# Designing an antibody Fv against a Shewanella HTH cro/C1-type domain-containing protein

Target sequence: MSNDVLKNIESLESQLLDSLKQLNEVKSELNRSLYKAKYQSLYEISNTAELGKLLSEFRAKERIEVSDIALHSDASRGTITRVLDDPKGTSIATVISVVEALGGKLCIVK

Starting Fv, with VH and VL each numbered sequentially: VH: EVQLVESGGGLMRPGGSLKLSCAASGFDFSEYGMSWVRQTPEKRLEWVAYIHYNGKYQYYADTEKGRFTISRDNAKNTLYLQLSSLKIEDTAMYYCVRGRRFTRHFLYWGQGTSVTVSS VL: DIKMTQSPSSMYASLGERVTFTCKASQDVDSDVSWFQQRPGKSPKTLIYRADELLDGVPSRFSGSGSGQDYSLTISSLEYEDMGVYFCLQNYDRTATFGGGTKLELK

A model of the two together, with the target as the first chain:
Amino acid sequence: MSNDVLKNIESLESQLLDSLKQLNEVKSELNRSLYKAKYQSLYEISNTAELGKLLSEFRAKERIEVSDIALHSDASRGTITRVLDDPKGTSIATVISVVEALGGKLCIVK
Amino acid sequence: EVQLVESGGGLMRPGGSLKLSCAASGFDFSEYGMSWVRQTPEKRLEWVAYIHYNGKYQYYADTEKGRFTISRDNAKNTLYLQLSSLKIEDTAMYYCVRGRRFTRHFLYWGQGTSVTVSS
Amino acid sequence: DIKMTQSPSSMYASLGERVTFTCKASQDVDSDVSWFQQRPGKSPKTLIYRADELLDGVPSRFSGSGSGQDYSLTISSLEYEDMGVYFCLQNYDRTATFGGGTKLELK
Repeated sequence: MSNDVLKNIESLESQLLDSLKQLNEVKSELNRSLYKAKYQSLYEISNTAELGKLLSEFRAKERIEVSDIALHSDASRGTITRVLDDPKGTSIATVISVVEALGGKLCIVK
Repeated sequence: EVQLVESGGGLMRPGGSLKLSCAASGFDFSEYGMSWVRQTPEKRLEWVAYIHYNGKYQYYADTEKGRFTISRDNAKNTLYLQLSSLKIEDTAMYYCVRGRRFTRHFLYWGQGTSVTVSS
Repeated sequence: DIKMTQSPSSMYASLGERVTFTCKASQDVDSDVSWFQQRPGKSPKTLIYRADELLDGVPSRFSGSGSGQDYSLTISSLEYEDMGVYFCLQNYDRTATFGGGTKLELK
């Protein structure tokens, strides 16, 4: 095996190690980004009217139309309007879909 | 900078299948609704499909119902459109279009990928 | 489906002129109307959404107005780069629909 072939093998090995180093750096950056996204704002609600008010604030901040919420839920525009006022009496499945349509997530903290 | 780069178009025969891809960068892809819009040779624009930011809801134009499947991989920042049972009238430029945060709309367009269906 | 009607199919104007495009919906679309520009050989570009909200980076000579079924896009003073086809779209219904477009050409 010639010296040129051996040098080529060593060069390829060095390039592979550099690529693995770069991959590990990207994985580290990705893990940091995922950690930041996981710990976004939490909002405490004590009753359904507080949830309705919070959802109305999210809609206003994002300027999302009721018709757009209807695209992302199984609820009519009328039902969505009631949820944004007070979801009392609305199924939890529908409430969850409206929360998610506004970019939110319902969580339980114990 | 918002970038949307479509790929996977080509020349197909009627009845064929094709999967289009759209690589997204410059924004948090996982927060945005995404659509496919096509432009026919007659220059008419037609909305094809929409997928919610979290992937839970998909909506299709009635003419495409059951033949096309929109999907997304938020880990790869990629939007897909599976075209099946292709017809000559599916010949168009297919655009990937970013909506607003959390919802539809049609705010930023890619360069398009061309699909031609002929016998 | 909600039909969006744009008329005329083409229009001629001179540089510096005020140009108005119109779009009529077949029903009330609650101002959920967008306007797009397509320059020759380019992909569409969004100018306006929600009838009157100008996208960042779009020149201030563009403005939108309207409500109910009747919507318009105005260029206050036409520039050479404004040549192309202008489309409207309603985003109110589950099935979004585009108008047929109006081509703008220089005199």

All structures and outcomes here are model predictions, untested by experiment.

## CDR-H2 and CDR-H3

Round 1 makes VH Y57R/F102Y, giving a better predicted binder that becomes the running best. VH R57 gives up a hydrogen bond to the backbone of target H72 but gains a salt bridge with D74. VH Y102 lies against target E62, I64, L102 and G103, as phenylalanine did. The new charge pair is a plausible cause, though neither mutation is tested alone.

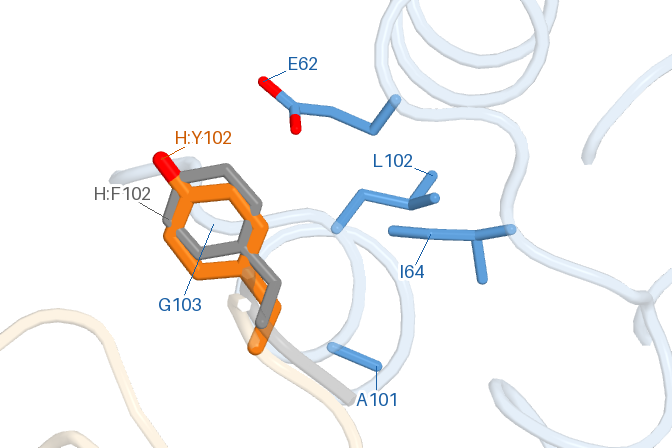
VH F102Y beside target E62, I64, L102 and G103, with the old side chain gray, the new one orange and target residues blue. Only one of the repeated predictions is pictured each time, with dashes for its possible hydrogen bonds; a bond that most other predictions lack is treated as absent in the text.

In round 2, VH R101L/T103L is predicted to be deleterious. Leucine at VH 101 loses arginine's salt bridge with target E62 and hydrogen bond to Y39. VH L103 keeps threonine's neighbors, so the lost polar contacts are the likelier cost.

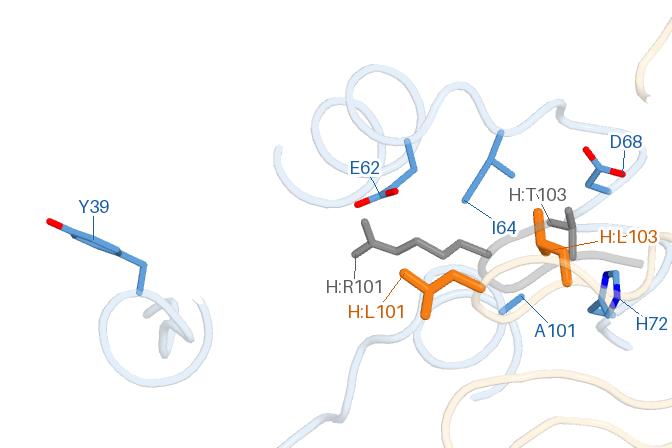
VH R101L/T103L with target Y39, E62, I64, D68 and H72.

Round 3 combines VH H52M with VL L55M/D93T and is predicted to boost binding, so all three are carried forward. Flexible VH M52 keeps histidine's contact with target H72 and also reaches E100, against which VH K56 now settles. Neither VL position engages the target steadily, which suggests, without proving, that VH M52 is responsible.

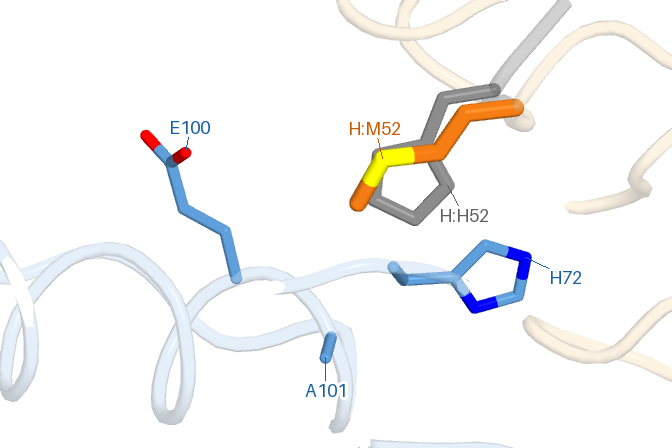
VH H52M with target H72, E100 and A101.

The calculation disfavors round 4, VH Y102H/T103F. VH F103 spreads beyond target I64 and D68 to I69, H72, A101 and L102, but VH H102 retains only G103 of tyrosine's partners. Extra bulk at one position apparently cannot replace the fit next door.

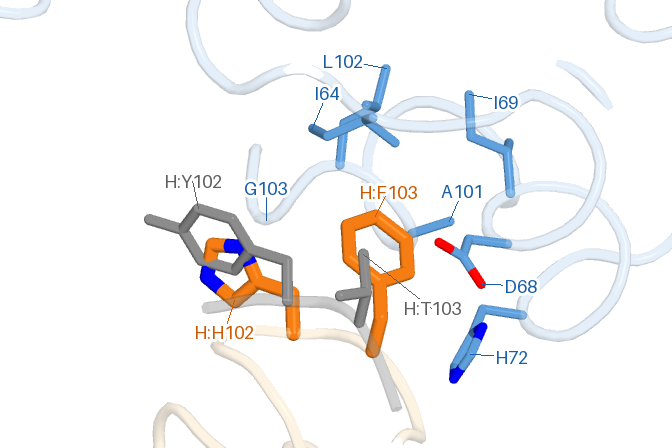
VH Y102H/T103F with target I64, D68, I69, H72, A101, L102 and G103.

VH R101P/Y102R, in round 5, yields a poorer predicted binder. Proline drops the salt bridge to target E62, and VH R102 takes it over while losing contact with I64 and G103. Restoring the charge pair seems insufficient without a ring covering this partly nonpolar patch.

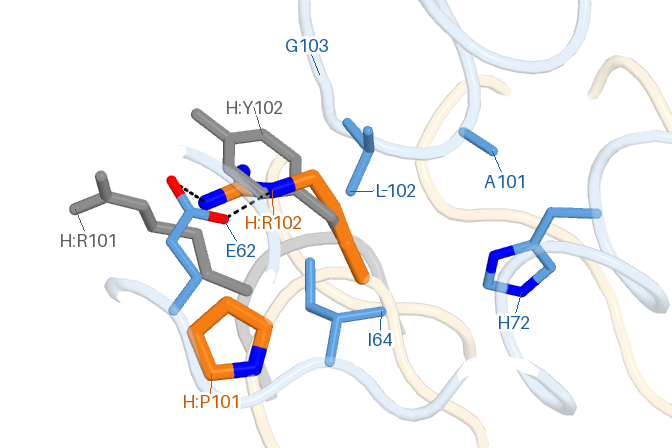
VH R101P/Y102R with target E62, I64, H72, L102 and G103.

Round 6, VH Y53H/Y102S, is predicted to diminish binding sharply. In the running best, VH Y53 hydrogen-bonds to the backbone of target E100, and both tyrosines rest against G103, where the lack of a side chain lets rings approach closely. The variant cannot be placed reliably, so its contacts are unknown.

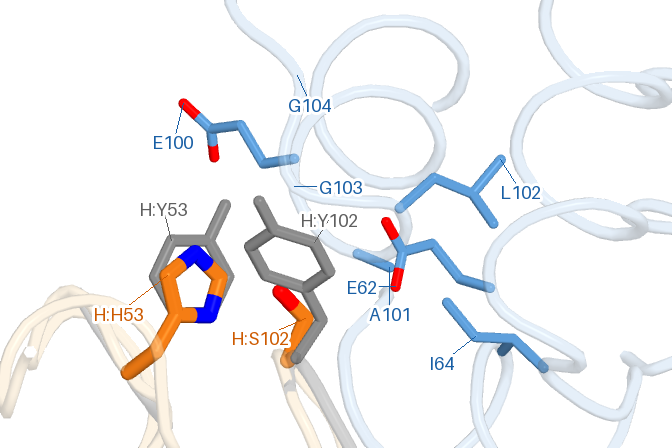
VH Y53H/Y102S laid onto the earlier design's pose, with target E62, I64, E100, L102 and G103.

Round 7 pairs VH Y53L/N54F with VL Y92F and is strongly disfavored by the calculation. VH L53 only grazes target E100, losing the backbone hydrogen bond and the G103 contact, and VH F54 finds no lasting partner. VL F92 still meets target S67 and R77, so the damage probably lies in CDR-H2.

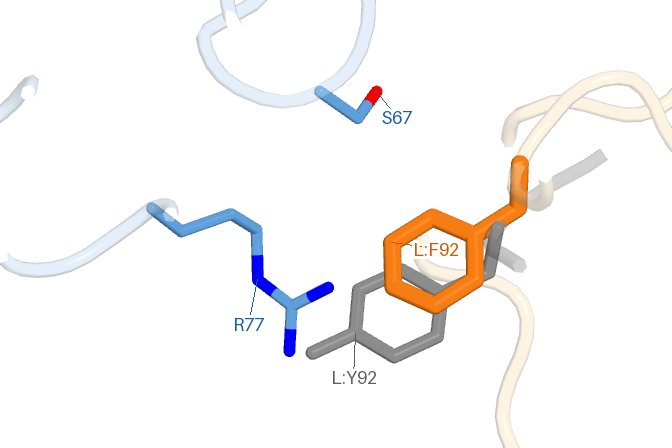
VL Y92F with target S67 and R77.

In round 8, VH M52W/R57K/Y102F is predicted to diminish binding. VH W52 and F102 keep their predecessors' packing partners, although the backbone hydrogen bond from VH 102 to target H72 disappears. VH K57 loses arginine's D74 salt bridge and most of its hold on H72 and S73, suggesting that positive charge alone is not enough there.

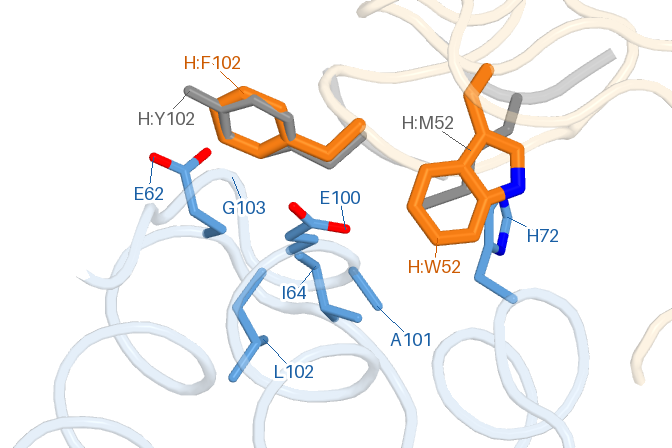
VH M52W/Y102F with target E62, I64, H72, E100, L102 and G103.

## The VL loops and CDR-H3

Round 9 introduces VL D30E/D32H, which is predicted to be beneficial and joins the running best. VL D32 sat near target D68, another negative charge, whereas histidine removes that pairing and hydrogen-bonds to S67. VL 30 makes no stable contact before or after, so relief of repulsion is a reasonable explanation.

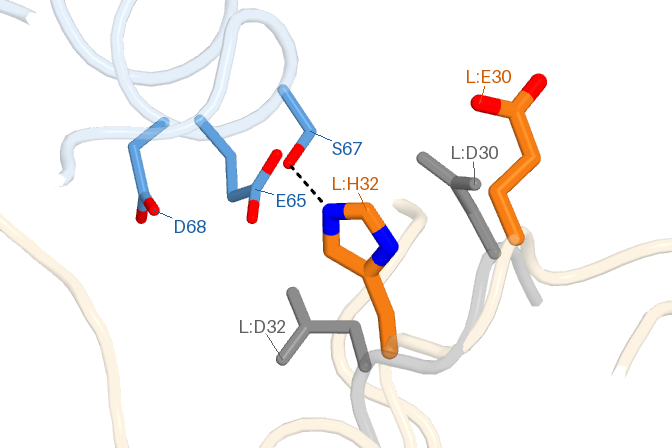
VL D30E/D32H with target E65, S67 and D68.

VH Y102V with VL Y92S makes round 10 a poorer predicted binder. Valine keeps target I64 and G103 but misses E62 and L102, while serine loses the ring's contact with R77. A new salt bridge from VL E30 to target R77 evidently does not compensate.

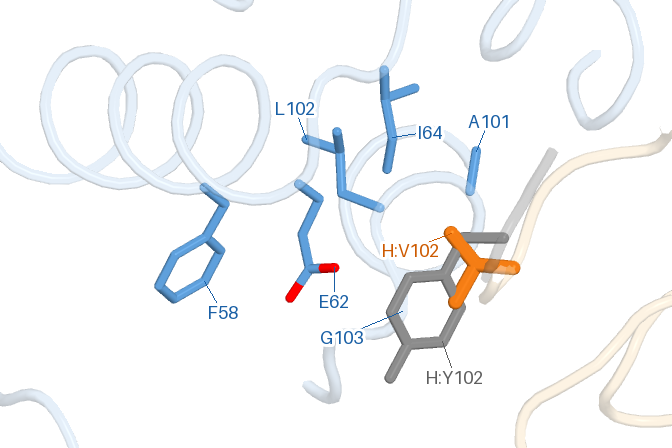
VH Y102V with target E62, I64, L102 and G103.

Round 11, VH Y102G/T103I/R104S, is predicted to be highly deleterious. Glycine vacates the patch around target I64, and serine loses arginine's contact with L71 and its backbone hydrogen bond to D68. VH I103 keeps threonine's partners, so stripping the two large side chains probably matters most.

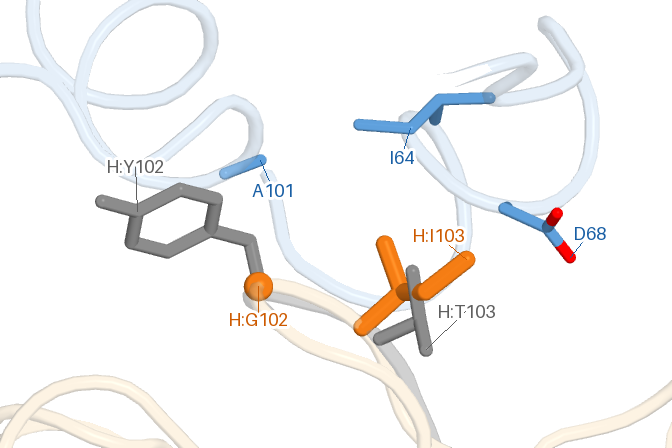
VH Y102G/T103I, the old binder laid onto the new pose, with target I64, D68 and A101.

For round 12, VH R104L/H105Y with VL Y92G is predicted to be neutral, and the running best stands. Leucine preserves the contact with target L71, so VH 104 may need bulk more than charge. VH Y105 hydrogen-bonds to target D68, which histidine scarcely reached. VL G92 nearly lets go of target R77, but VL E30 pairs with it, and gains may offset losses.

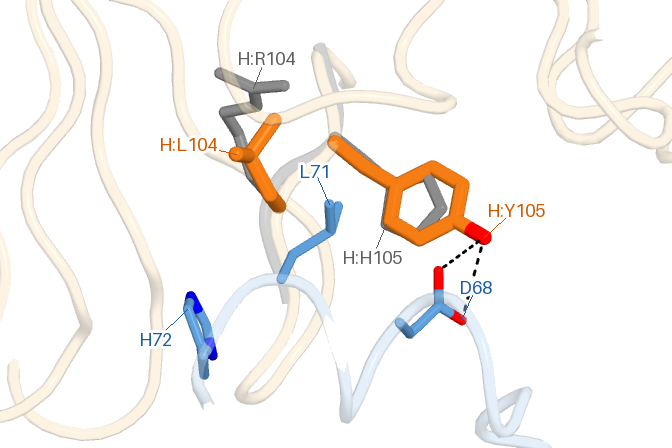
VH R104L/H105Y, the old binder laid onto the new pose, with target D68, L71 and H72.

## CDR-H2 and the surface around target L71 and E100

Round 13 tries VH Q58K with VL R94K, which the calculation neither favors nor disfavors, and neither is kept. VH 58 stays out of the interface. VL K94 reproduces arginine's contact with target L71 and salt bridge to D74, so either long cation appears to serve.

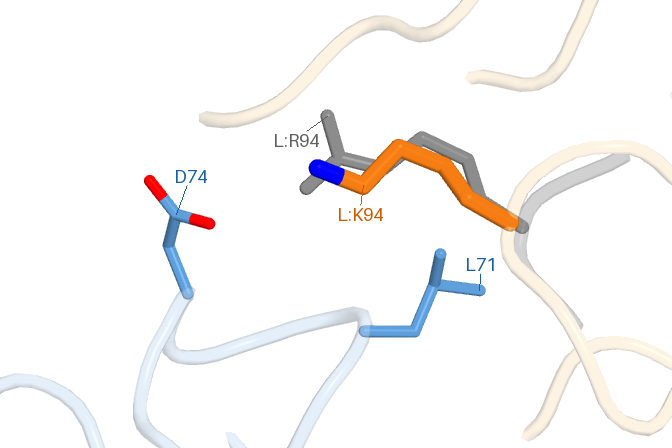
VL R94K with target L71 and D74.

The calculation disfavors VH Y50E/N54D in round 14. Glutamate still hydrogen-bonds to target H72 but loses tyrosine's contact with L71. VH D54 puts a negative charge near target E100, and VH M52 and K56 no longer nestle against that residue. Lost packing and repulsion may both contribute.

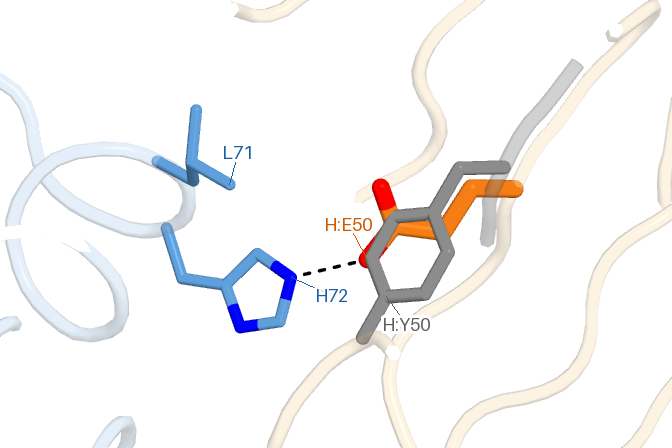
VH Y50E with target L71 and H72.

Round 15, VH Y53K/Y59Q/Y102D, gives a much poorer predicted binder. It removes the rings that met target E100, L71 and I64, respectively, along with VH Y59's hydrogen bonds to D74 and the L71 backbone. No dependable binding geometry emerges, so the cost cannot be divided among the mutations.

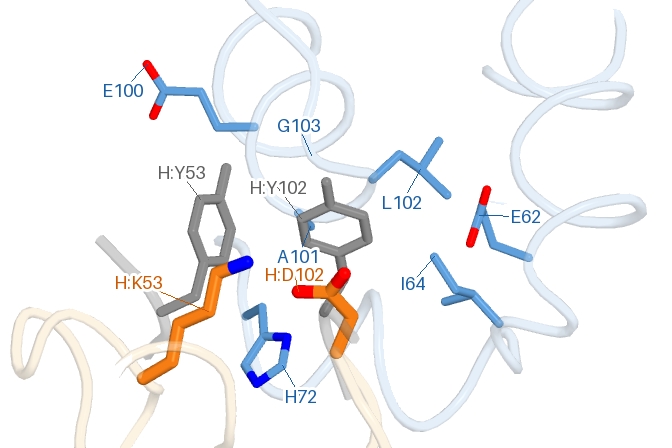
VH Y53K/Y102D with target E62, I64, H72, E100, L102 and G103.

In round 16, VH M52H/R57Y with VL H32S is predicted to be deleterious. VH H52 loses contact with target E100, and VH Y57 trades arginine's hold on H72, S73 and D74 for a hydrogen bond to E100. VL S32 keeps the bond to target S67, which points toward the two VH reversions.

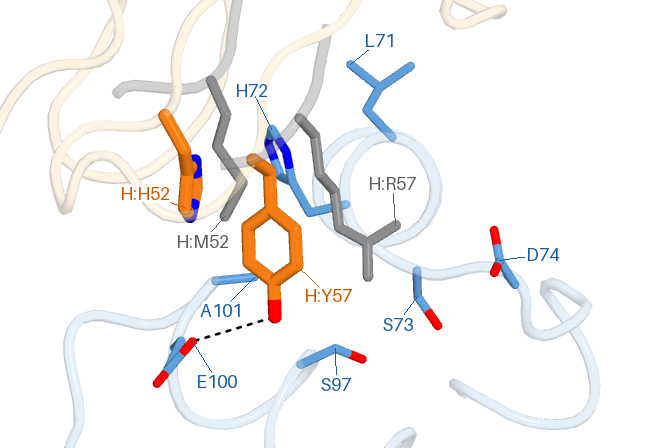
VH M52H/R57Y with target H72, S73, D74 and E100.

VH Y53F/Y59D, in round 17, is predicted to diminish binding. Phenylalanine still covers target G103 and now touches H72, but has no hydroxyl to bond to the E100 backbone. VH D59 only brushes target L71 and loses tyrosine's hydrogen bonds. Either loss could account for the result.

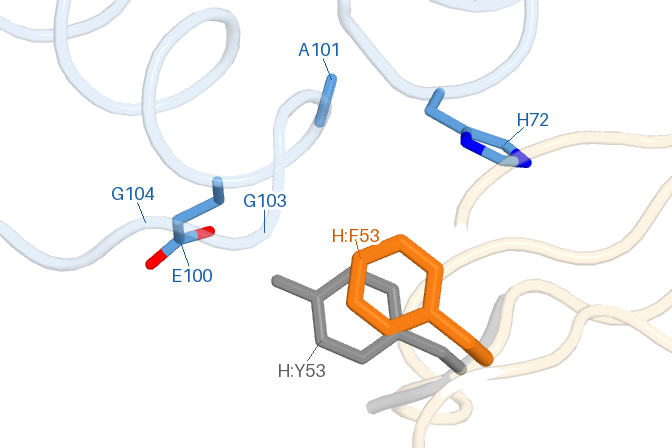
VH Y53F with target H72, E100 and G103.

Round 18 combines VH M52N with VL R94H and is disfavored by the calculation. The shorter asparagine touches target H72 but no longer E100. VL H94 stays against target L71 yet loses the D74 salt bridge that arginine and lysine both make. Reach seems to matter at both positions.

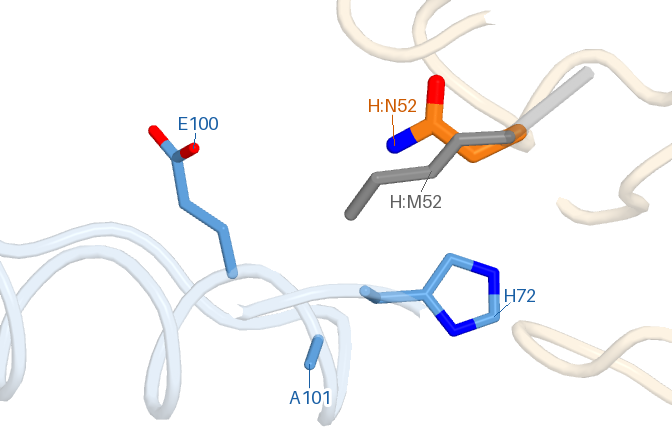
VH M52N with target H72, E100 and A101.

## The interface as a whole

The best design is that of round 9, a far better predicted binder than the start. It carries VH H52M/Y57R/F102Y and VL D30E/D32H/L55M/D93T.

Final sequence: VH: EVQLVESGGGLMRPGGSLKLSCAASGFDFSEYGMSWVRQTPEKRLEWVAYIMYNGKRQYYADTEKGRFTISRDNAKNTLYLQLSSLKIEDTAMYYCVRGRRYTRHFLYWGQGTSVTVSS VL: DIKMTQSPSSMYASLGERVTFTCKASQDVESHVSWFQQRPGKSPKTLIYRADELMDGVPSRFSGSGSGQDYSLTISSLEYEDMGVYFCLQNYTRTATFGGGTKLELK

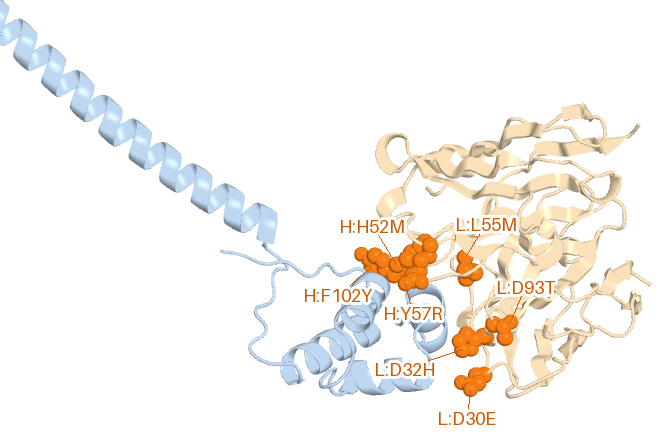
The final complex, with the target pale blue, the binder pale orange and side chains that differ from the start as orange spheres.

Because every round changes several residues, preferences at single positions remain inferences. The predictions favor a large aromatic, tyrosine in the best design, at VH 102 over target E62, I64, L102 and G103. They also favor tyrosines at VH 50, 53 and 59, which combine packing with hydrogen bonds to target H72, E100 and L71, respectively. Methionine at VH 52 spans target H72 and E100, threonine suffices at VH 103, and a sizable side chain at VH 104 covers target L71.

The target's acidic residues are best met by long cations: VH R101 for E62, VH K56 for E100, VL R50 for E65, and VH R57 with arginine or lysine at VL 94 for D74. Near target S67 and D68, the predictions favor an uncharged hydrogen-bonding residue at VL 32. They argue against placing acids beside target D68 or E100, shortening the side chains that form salt bridges, and above all removing several of the VH tyrosine rings at once.